# Shaping an antibody against an anti-sigma factor antagonist

Target, an anti-sigma factor antagonist from Mycobacteriales: MGLIVDLTDVSFLASVGMSVLIEASRRVADVSQFAVVADGPATGRPLTMMGLGETFAIYTDLDAAAAALSGE

Starting antibody Fv: VH: QVQLVQSGGGVVQPRRSLRLSCAASGFTFSDYAMHWVRQAPGKGLEWVAVILLDGGIEYYADSVKGRFTVSRDNSKNTLYLQMNSLRAEDTSVYYCARRRKFVLDDDDDGVILDTWGQGTLVTVSS VL: QPVLTQPPSASGSPGQRVTISCSGSSSNIGGYEVNWYQQLPGTAPKLLIYSNNKRPSGVPDRFSGSKSGTSASLAISGLQSEDEAVYYCAALDYSLGGELVFGGGTKLTVL

A model of the two together, with the target as the first chain:
Amino acid sequence: MGLIVDLTDVSFLASVGMSVLIEASRRVADVSQFAVVADGPATGRPLTMMGLGETFAIYTDLDAAAAALSGE
Amino acid sequence: QVQLVQSGGGVVQPRRSLRLSCAASGFTFSDYAMHWVRQAPGKGLEWVAVILLDGGIEYYADSVKGRFTVSRDNSKNTLYLQMNSLRAEDTSVYYCARRRKFVLDDDDDGVILDTWGQGTLVTVSS
Amino acid sequence: QPVLTQPPSASGSPGQRVTISCSGSSSNIGGYEVNWYQQLPGTAPKLLIYSNNKRPSGVPDRFSGSKSGTSASLAISGLQSEDEAVYYCAALDYSLGGELVFGGGTKLTVL
């Protein structure tokens, strides 16, 4: 089972929001997979530019993230 | 020591092409995202492009999108910038730069360019 | 026009304190940490301050940074002749598709 954080409807992501994602990832690291859905230049690109995609998976749509975490 | 050594600059005519190289040593090149930043003569710094660790993701400034291509060969520890359809406003010193690794336990965010090459002058002149 | 606004020049005498401002918006400095780069004459830029106020190894503690709201500031105390350089602030900007943006640079002259 995994945790997916879907940011599709979020207008922008800044440092405070990134801290929340990092803390969420850290809290579930021992017990579940963690992925983020972000498909915008104001959300997904800041995450990847800062290197957060090196820590947890970032997908562009929810179906892709769900498929990846289900292992099918 | 951590080093970025650049090559490939020169004088070219408008609408021609040029490829810049940036050779890395002293660190595990494949672990780092790499950037290009340029500086027109007497002007400030302008971000150009980034390529992520495995070369799967590239982003470009709007001013160069569709004309410039960033690439890397991790087996040769080398970063490249292919510049096509060159214009006079592309005249600049081009710097390659290494982004500091993201570390989960640090509070540091943002894009931190902790190592820079010496710069390569590209002059686009008729 | 640079996205981040810096005064084009600043000056001070040896031993004095100089402050260089960097003005941005909610989409850049308001949302992300600020870095500062020093460019000595004829050389590549060098990281001077990161994460608003942290110094890399080898940077003296007379360099300090701060951020408040949508503005950042670099302070140089005990000014020395070797501090004569151009100083750039930088941050991400989410309104520009997640691009890295720089200030226009401040040329510091040591009198």

The site centres on the target helix bearing R45, P46, T48, M49 and M50. Around it lie a loop at F12 to A14, a helical stretch from S15 to R26, and L52, E54 and T55. Antibody residues are marked heavy or light, and all others belong to the target. Numbering runs sequentially along each chain.

All structures and outcomes here are computed, so statements about binding describe predicted interface quality, untested by experiment. Each candidate is built on and compared with the current lead, the best design so far.

## CDR-L1 and the region around target S15

Problem: What does light E33G do to the starting design?

Solution: Computed binding goes up, and this candidate becomes the current lead. Both glutamate and glycine only graze target S15, so the differences lie elsewhere. Heavy D108 and the heavy D109 backbone gain hydrogen bonds to S15, and heavy V111 meets M50, while heavy L104 loosens from R26 and T55. Removing the glutamate may let the acidic CDR-H3 settle closer to S15.

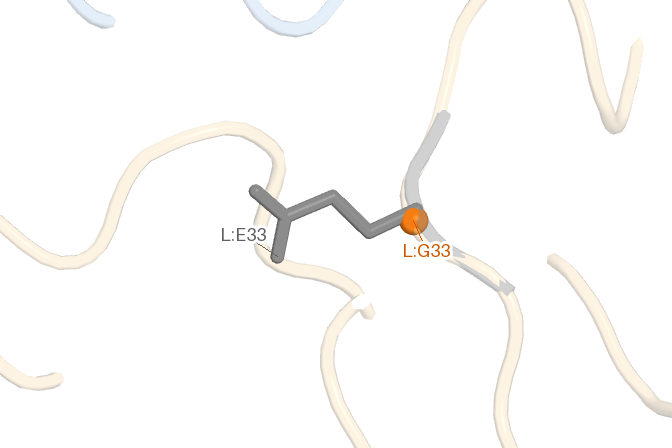
Light E33G, with no target residue near enough to draw; close-ups show old side chains in gray, new ones in orange and target residues in blue. Throughout, dashed lines are the polar contacts of just the one model drawn; some don't hold up in repeat predictions, and the text doesn't count them.

Problem: How does light Y32F, which removes a hydroxyl, fare?

Solution: Predicted affinity falls. The tyrosine hydrogen-bonds to the backbone of target L13 while resting against A14, P46 and M50. Phenylalanine still finds nonpolar partners in M18, P46 and M50 but cannot make that bond, a likely reason for the loss.

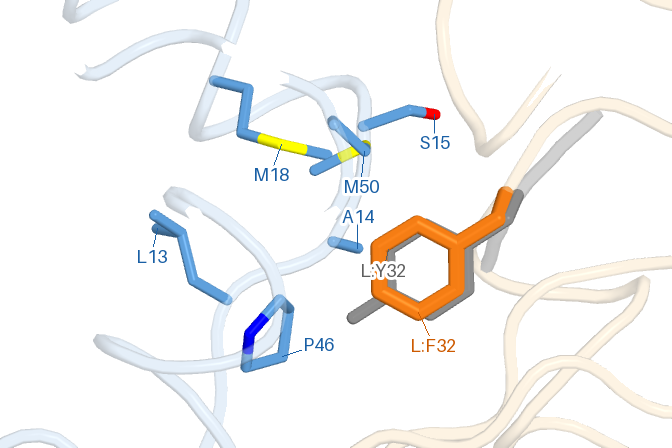
Light Y32F among target L13, A14, M18, P46 and M50.

## The heavy loops and the region from target I22 to E54

Problem: What follows from heavy D105S?

Solution: The prediction stays about level, and the current lead is kept. The aspartate has no lasting target contact in this design, and serine merely brushes I22 and R26, so little is lost or gained.

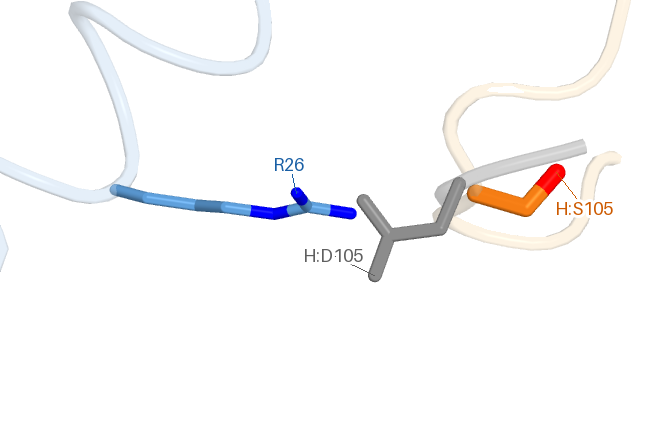
Heavy D105S beside target R26.

Problem: What is the effect of heavy L52D + heavy F102Y?

Solution: The pair comes out behind in the prediction, and the antibody cannot be placed reliably on the target. In the current lead, heavy L52 lies at the edge of target T48, and heavy F102 sits against target I22, G51 and L52. Both substitutions add polarity, but this candidate alone cannot separate their effects.

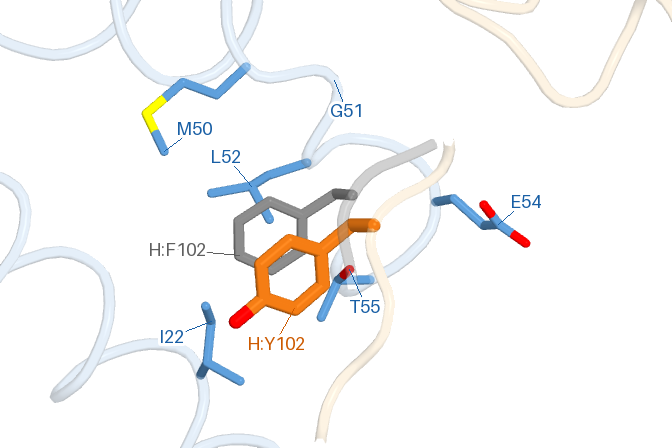
Heavy F102Y with target I22, G51, L52, E54 and T55.

Problem: What happens when heavy R99E reverses a charge?

Solution: Computed binding goes down sharply, leaving no dependable bound arrangement. The arginine forms a salt bridge with target E54 and a hydrogen bond to the M49 backbone. Glutamate can replace neither and would probably repel E54.

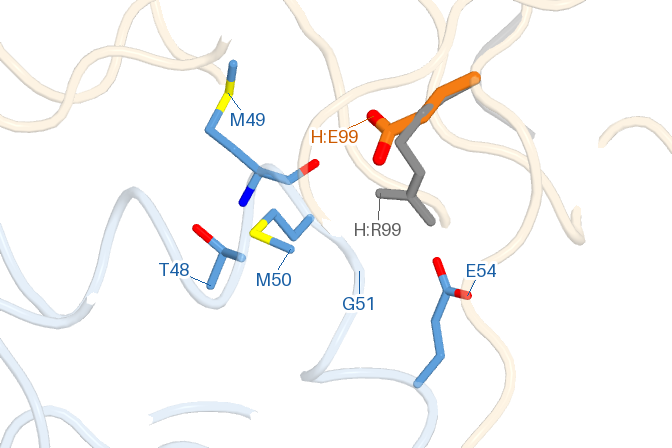
Heavy R99E laid onto the earlier design's pose, near target M49 and E54.

## The light loops and neighbouring CDR-H3

Problem: How does a small, branched side chain do in light Y32V?

Solution: It comes out behind in the prediction. Valine only skims target S15 and M50, giving up the ring's packing and the bond to the L13 backbone. Light Y94 picks up a hydrogen bond to that backbone, evidently without making up the difference.

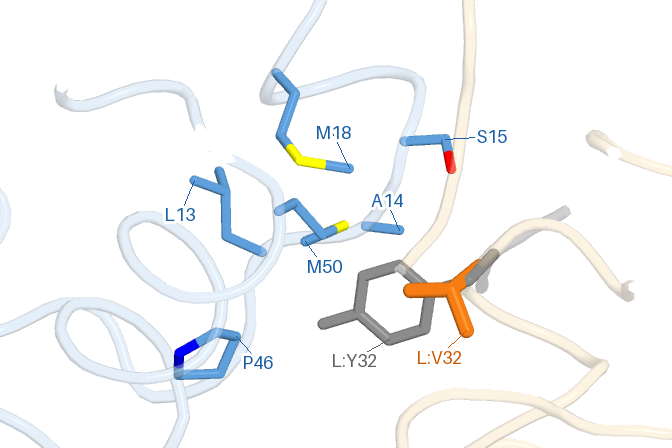
Light Y32V near target L13, S15, P46 and M50.

Problem: What comes of heavy L104Y + light Y94F + light E99L?

Solution: Predicted affinity rises, and all three substitutions pass into the current lead. Heavy Y104 lies against target I22 and R26, where leucine made only glancing contact with I22 and T55. Light F94 retains the contacts with F12 and A42, and light L99 stays peripheral, near R45 and M49. The fuller packing of heavy Y104 is a plausible contributor, though no substitution is tested alone.

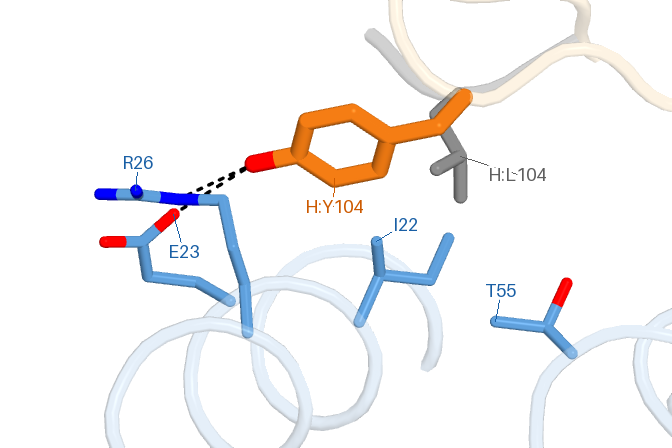
Heavy L104Y with target I22, E23, R26 and T55.

Problem: What if two glycines become aromatic, in heavy G110W + light G33Y?

Solution: Predicted affinity falls steeply. The glycines hardly reach the target, whereas heavy W110 contacts S15, M18, I22, M50 and L52, and light Y33 meets S15. Meanwhile heavy D109 loses its bond to S15, heavy V111 leaves M49, and light Y32 loses packing against L13. The added bulk may displace well-placed neighbours, so extra contact need not mean a better fit.

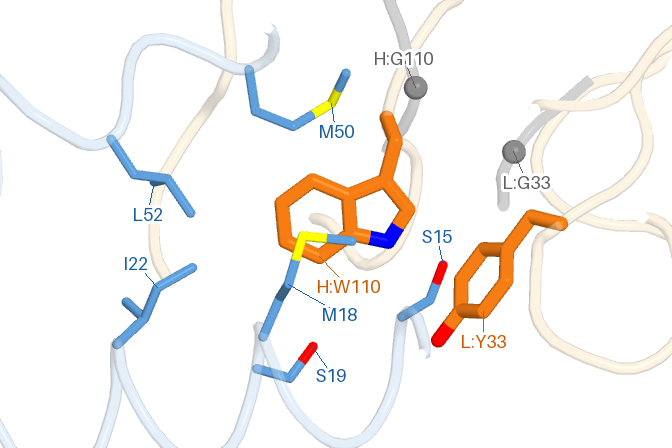
Heavy G110W + light G33Y with target S15, M18, I22, M50 and L52.

Problem: Where does heavy F102N + heavy Y104L + light L99E land?

Solution: Computed binding goes down. Asparagine gives up the phenylalanine's packing against target I22 and L52, and heavy L104 keeps I22 but loses R26. Light E99 remains marginal beside R45. Losing two aromatic rings could explain the decline, but the individual shares are unknown.

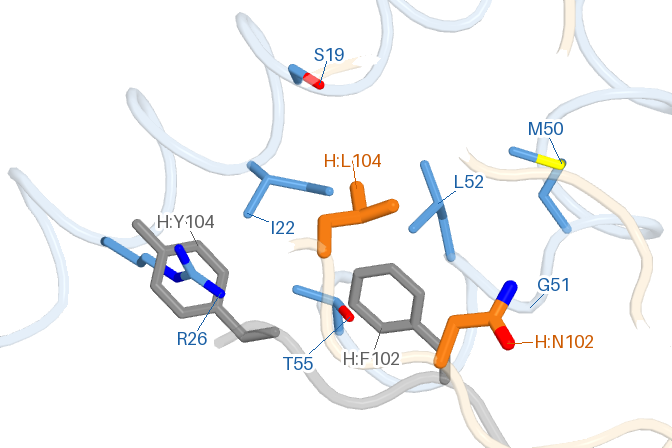
Heavy F102N + heavy Y104L near target I22, R26, M50 and L52.

Problem: How does the design respond to heavy D109I + light L99Q?

Solution: It comes out far behind in the prediction. Isoleucine trades the aspartate's side-chain hydrogen bond to target S15 for a backbone one and adds contact with M18 and M50. Light Q99 loses the leucine's faint contact with R45 and M49. A polar partner may suit S15 better, but these contacts do not explain so large a drop.

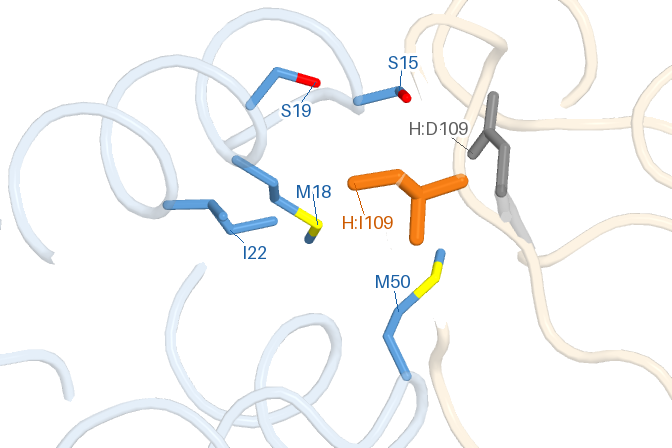
Heavy D109I beside target S15, M18 and M50.

Problem: What does heavy D107W + light F94V change?

Solution: Computed binding goes up, making this the current lead. Heavy D107 has no stable target partner, but tryptophan spreads across S15, M18, S19, I22 and L52, a largely nonpolar patch suited to a broad ring. Light V94 keeps F12 and A42 and adds P46, although light G98 loses its backbone bond to P41. Covering the patch probably helps, but either substitution could contribute.

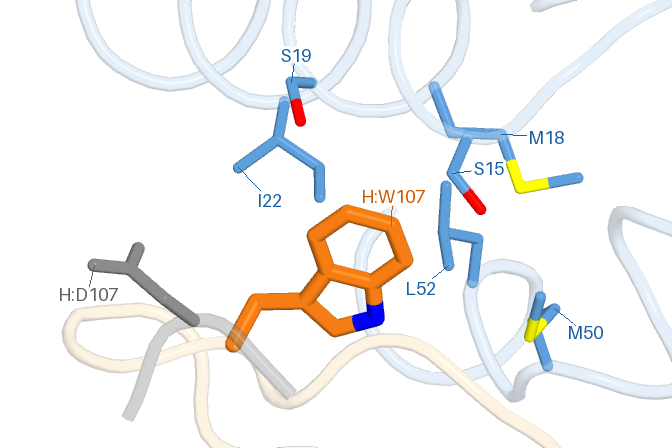
Heavy D107W with target S15, M18, S19, I22 and L52.

Problem: How does light Y32L compare with the current lead?

Solution: Predicted affinity falls. Tyrosine here touches target F12, L13, A14, M18 and P46, while leucine retains only F12 and A14. Like phenylalanine and valine, it cannot bond to the L13 backbone, which suggests that this position needs tyrosine's reach and hydroxyl together.

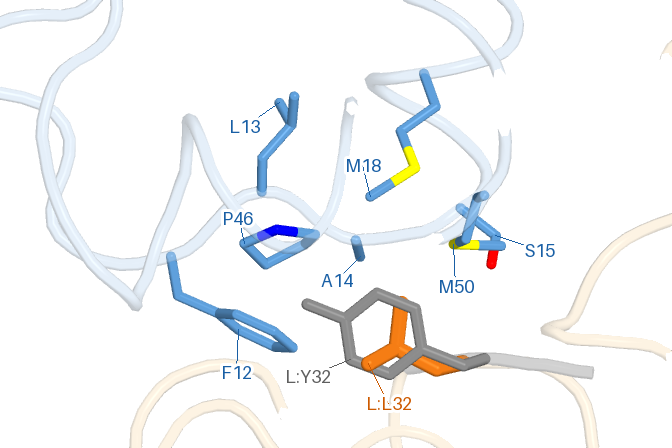
Light Y32L among target F12, L13, A14, M18 and P46.

## The target surface from A42 to T55

Problem: What results from the larger side chains of heavy L52F + heavy L53F + light V94I?

Solution: The candidate comes out behind in the prediction. Heavy F52 gains packing against target T48 and M49, while heavy F53 and light I94 keep their predecessors' partners. However, the heavy Y59 hydrogen bond to T48 and the heavy R99 salt bridge to E54 disappear, as does the light Y32 contact with P46. These losses may outweigh the gains, which include new heavy R99 contacts with M50.

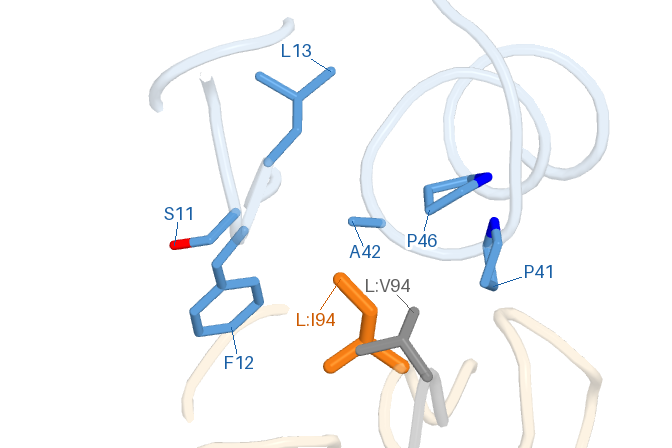
Light V94I beside target F12, A42 and P46.

Problem: What does heavy F102Y do on its own?

Solution: Computed binding is essentially unchanged, and the current lead stays. Phenylalanine contacts target I22, G51, L52, E54 and T55, whereas tyrosine keeps only T55, so the contacts do not account for the tie. The result casts suspicion on heavy L52D in the earlier pair, although the surrounding design has since changed.

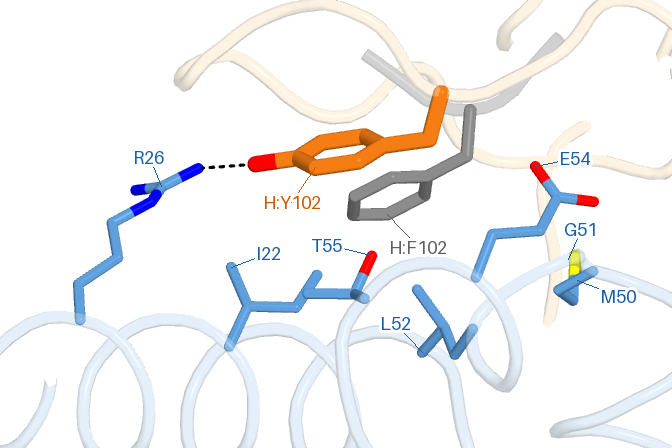
Heavy F102Y near target I22, G51, L52, E54 and T55.

Problem: And what about an amide there, with heavy F102Q?

Solution: Predicted affinity falls a long way, and the modelled complex is too uncertain to read contacts from. Since tyrosine is tolerated, the likely missing feature is an aromatic ring, whose broad surface a flexible, polar glutamine cannot supply.

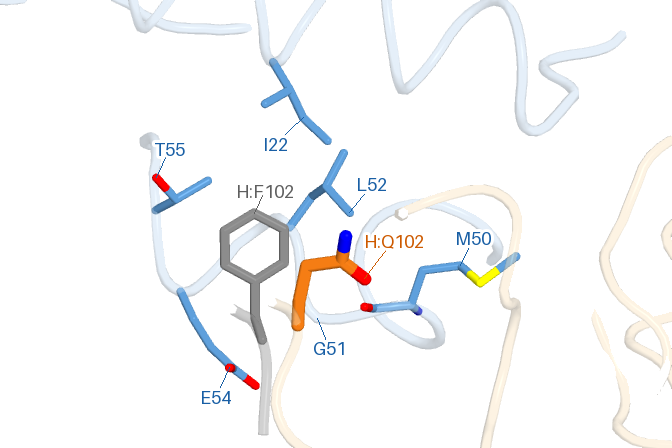
Heavy F102Q laid onto the earlier design's pose, with target I22, G51, L52, E54 and T55.

Problem: How does heavy R99G + heavy F102L + heavy G110M turn out?

Solution: Computed binding goes down heavily, with no trustworthy placement on the target. The substitutions remove the arginine that pairs with target E54, take away the ring beside I22 and L52, and add bulk near M50. Each resembles a change in an earlier losing candidate, but none can be singled out.

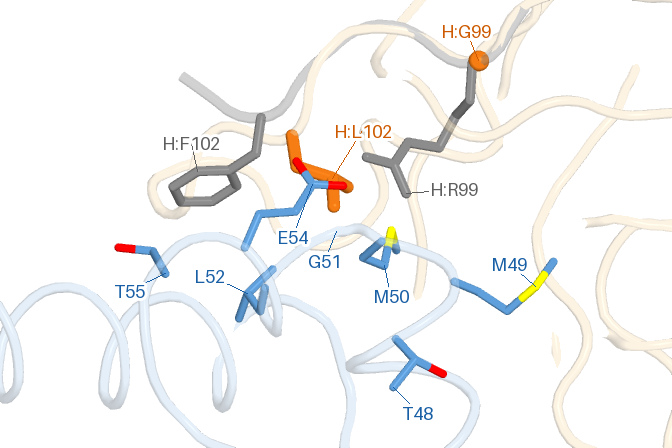
Heavy F102L + heavy R99G laid onto the earlier design's pose, near target M49, G51, L52 and E54.

## The interface as a whole

The best design is the one produced by heavy D107W + light F94V. Relative to the start, it carries heavy L104Y + heavy D107W + light E33G + light Y94V + light E99L. It comes out far ahead of the start in the prediction, with moderate confidence in its modelled interface.

Its sequence: VH: QVQLVQSGGGVVQPRRSLRLSCAASGFTFSDYAMHWVRQAPGKGLEWVAVILLDGGIEYYADSVKGRFTVSRDNSKNTLYLQMNSLRAEDTSVYYCARRRKFVYDDWDDGVILDTWGQGTLVTVSS VL: QPVLTQPPSASGSPGQRVTISCSGSSSNIGGYGVNWYQQLPGTAPKLLIYSNNKRPSGVPDRFSGSKSGTSASLAISGLQSEDEAVYYCAALDVSLGGLLVFGGGTKLTVL

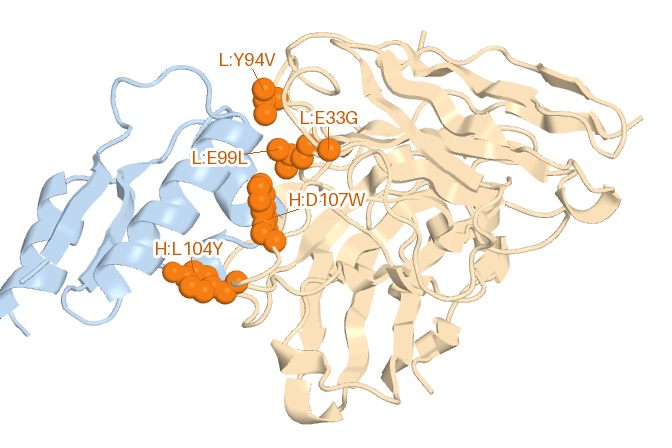
The final complex, with the target in pale blue, the antibody in pale orange and side chains that differ from the start as orange spheres.

The predictions favor broad nonpolar coverage held by a few specific polar contacts. The clearest preferences, supported by single substitutions, are tyrosine at light 32 for the target L13 backbone, arginine at heavy 99 opposite E54, an aromatic ring at heavy 102, and glycine over glutamate at light 33.

Combined substitutions point, less certainly, to tryptophan at heavy 107 over target M18, I22 and L52, tyrosine at heavy 104 beside R26, and aspartate at heavy 109 for S15. Light 94 accepts several hydrophobic shapes against F12 and A42. Heavy Y59, heavy V111 and light L92 cover the helix around M49, though alternatives there are untested.

The predictions argue against an acid at heavy 99, an amide at heavy 102, and purely nonpolar side chains at light 32. They also disfavor filling heavy 110 and light 33 together with large rings, or otherwise adding bulk at the expense of the polar contacts with target S15, T48 and E54.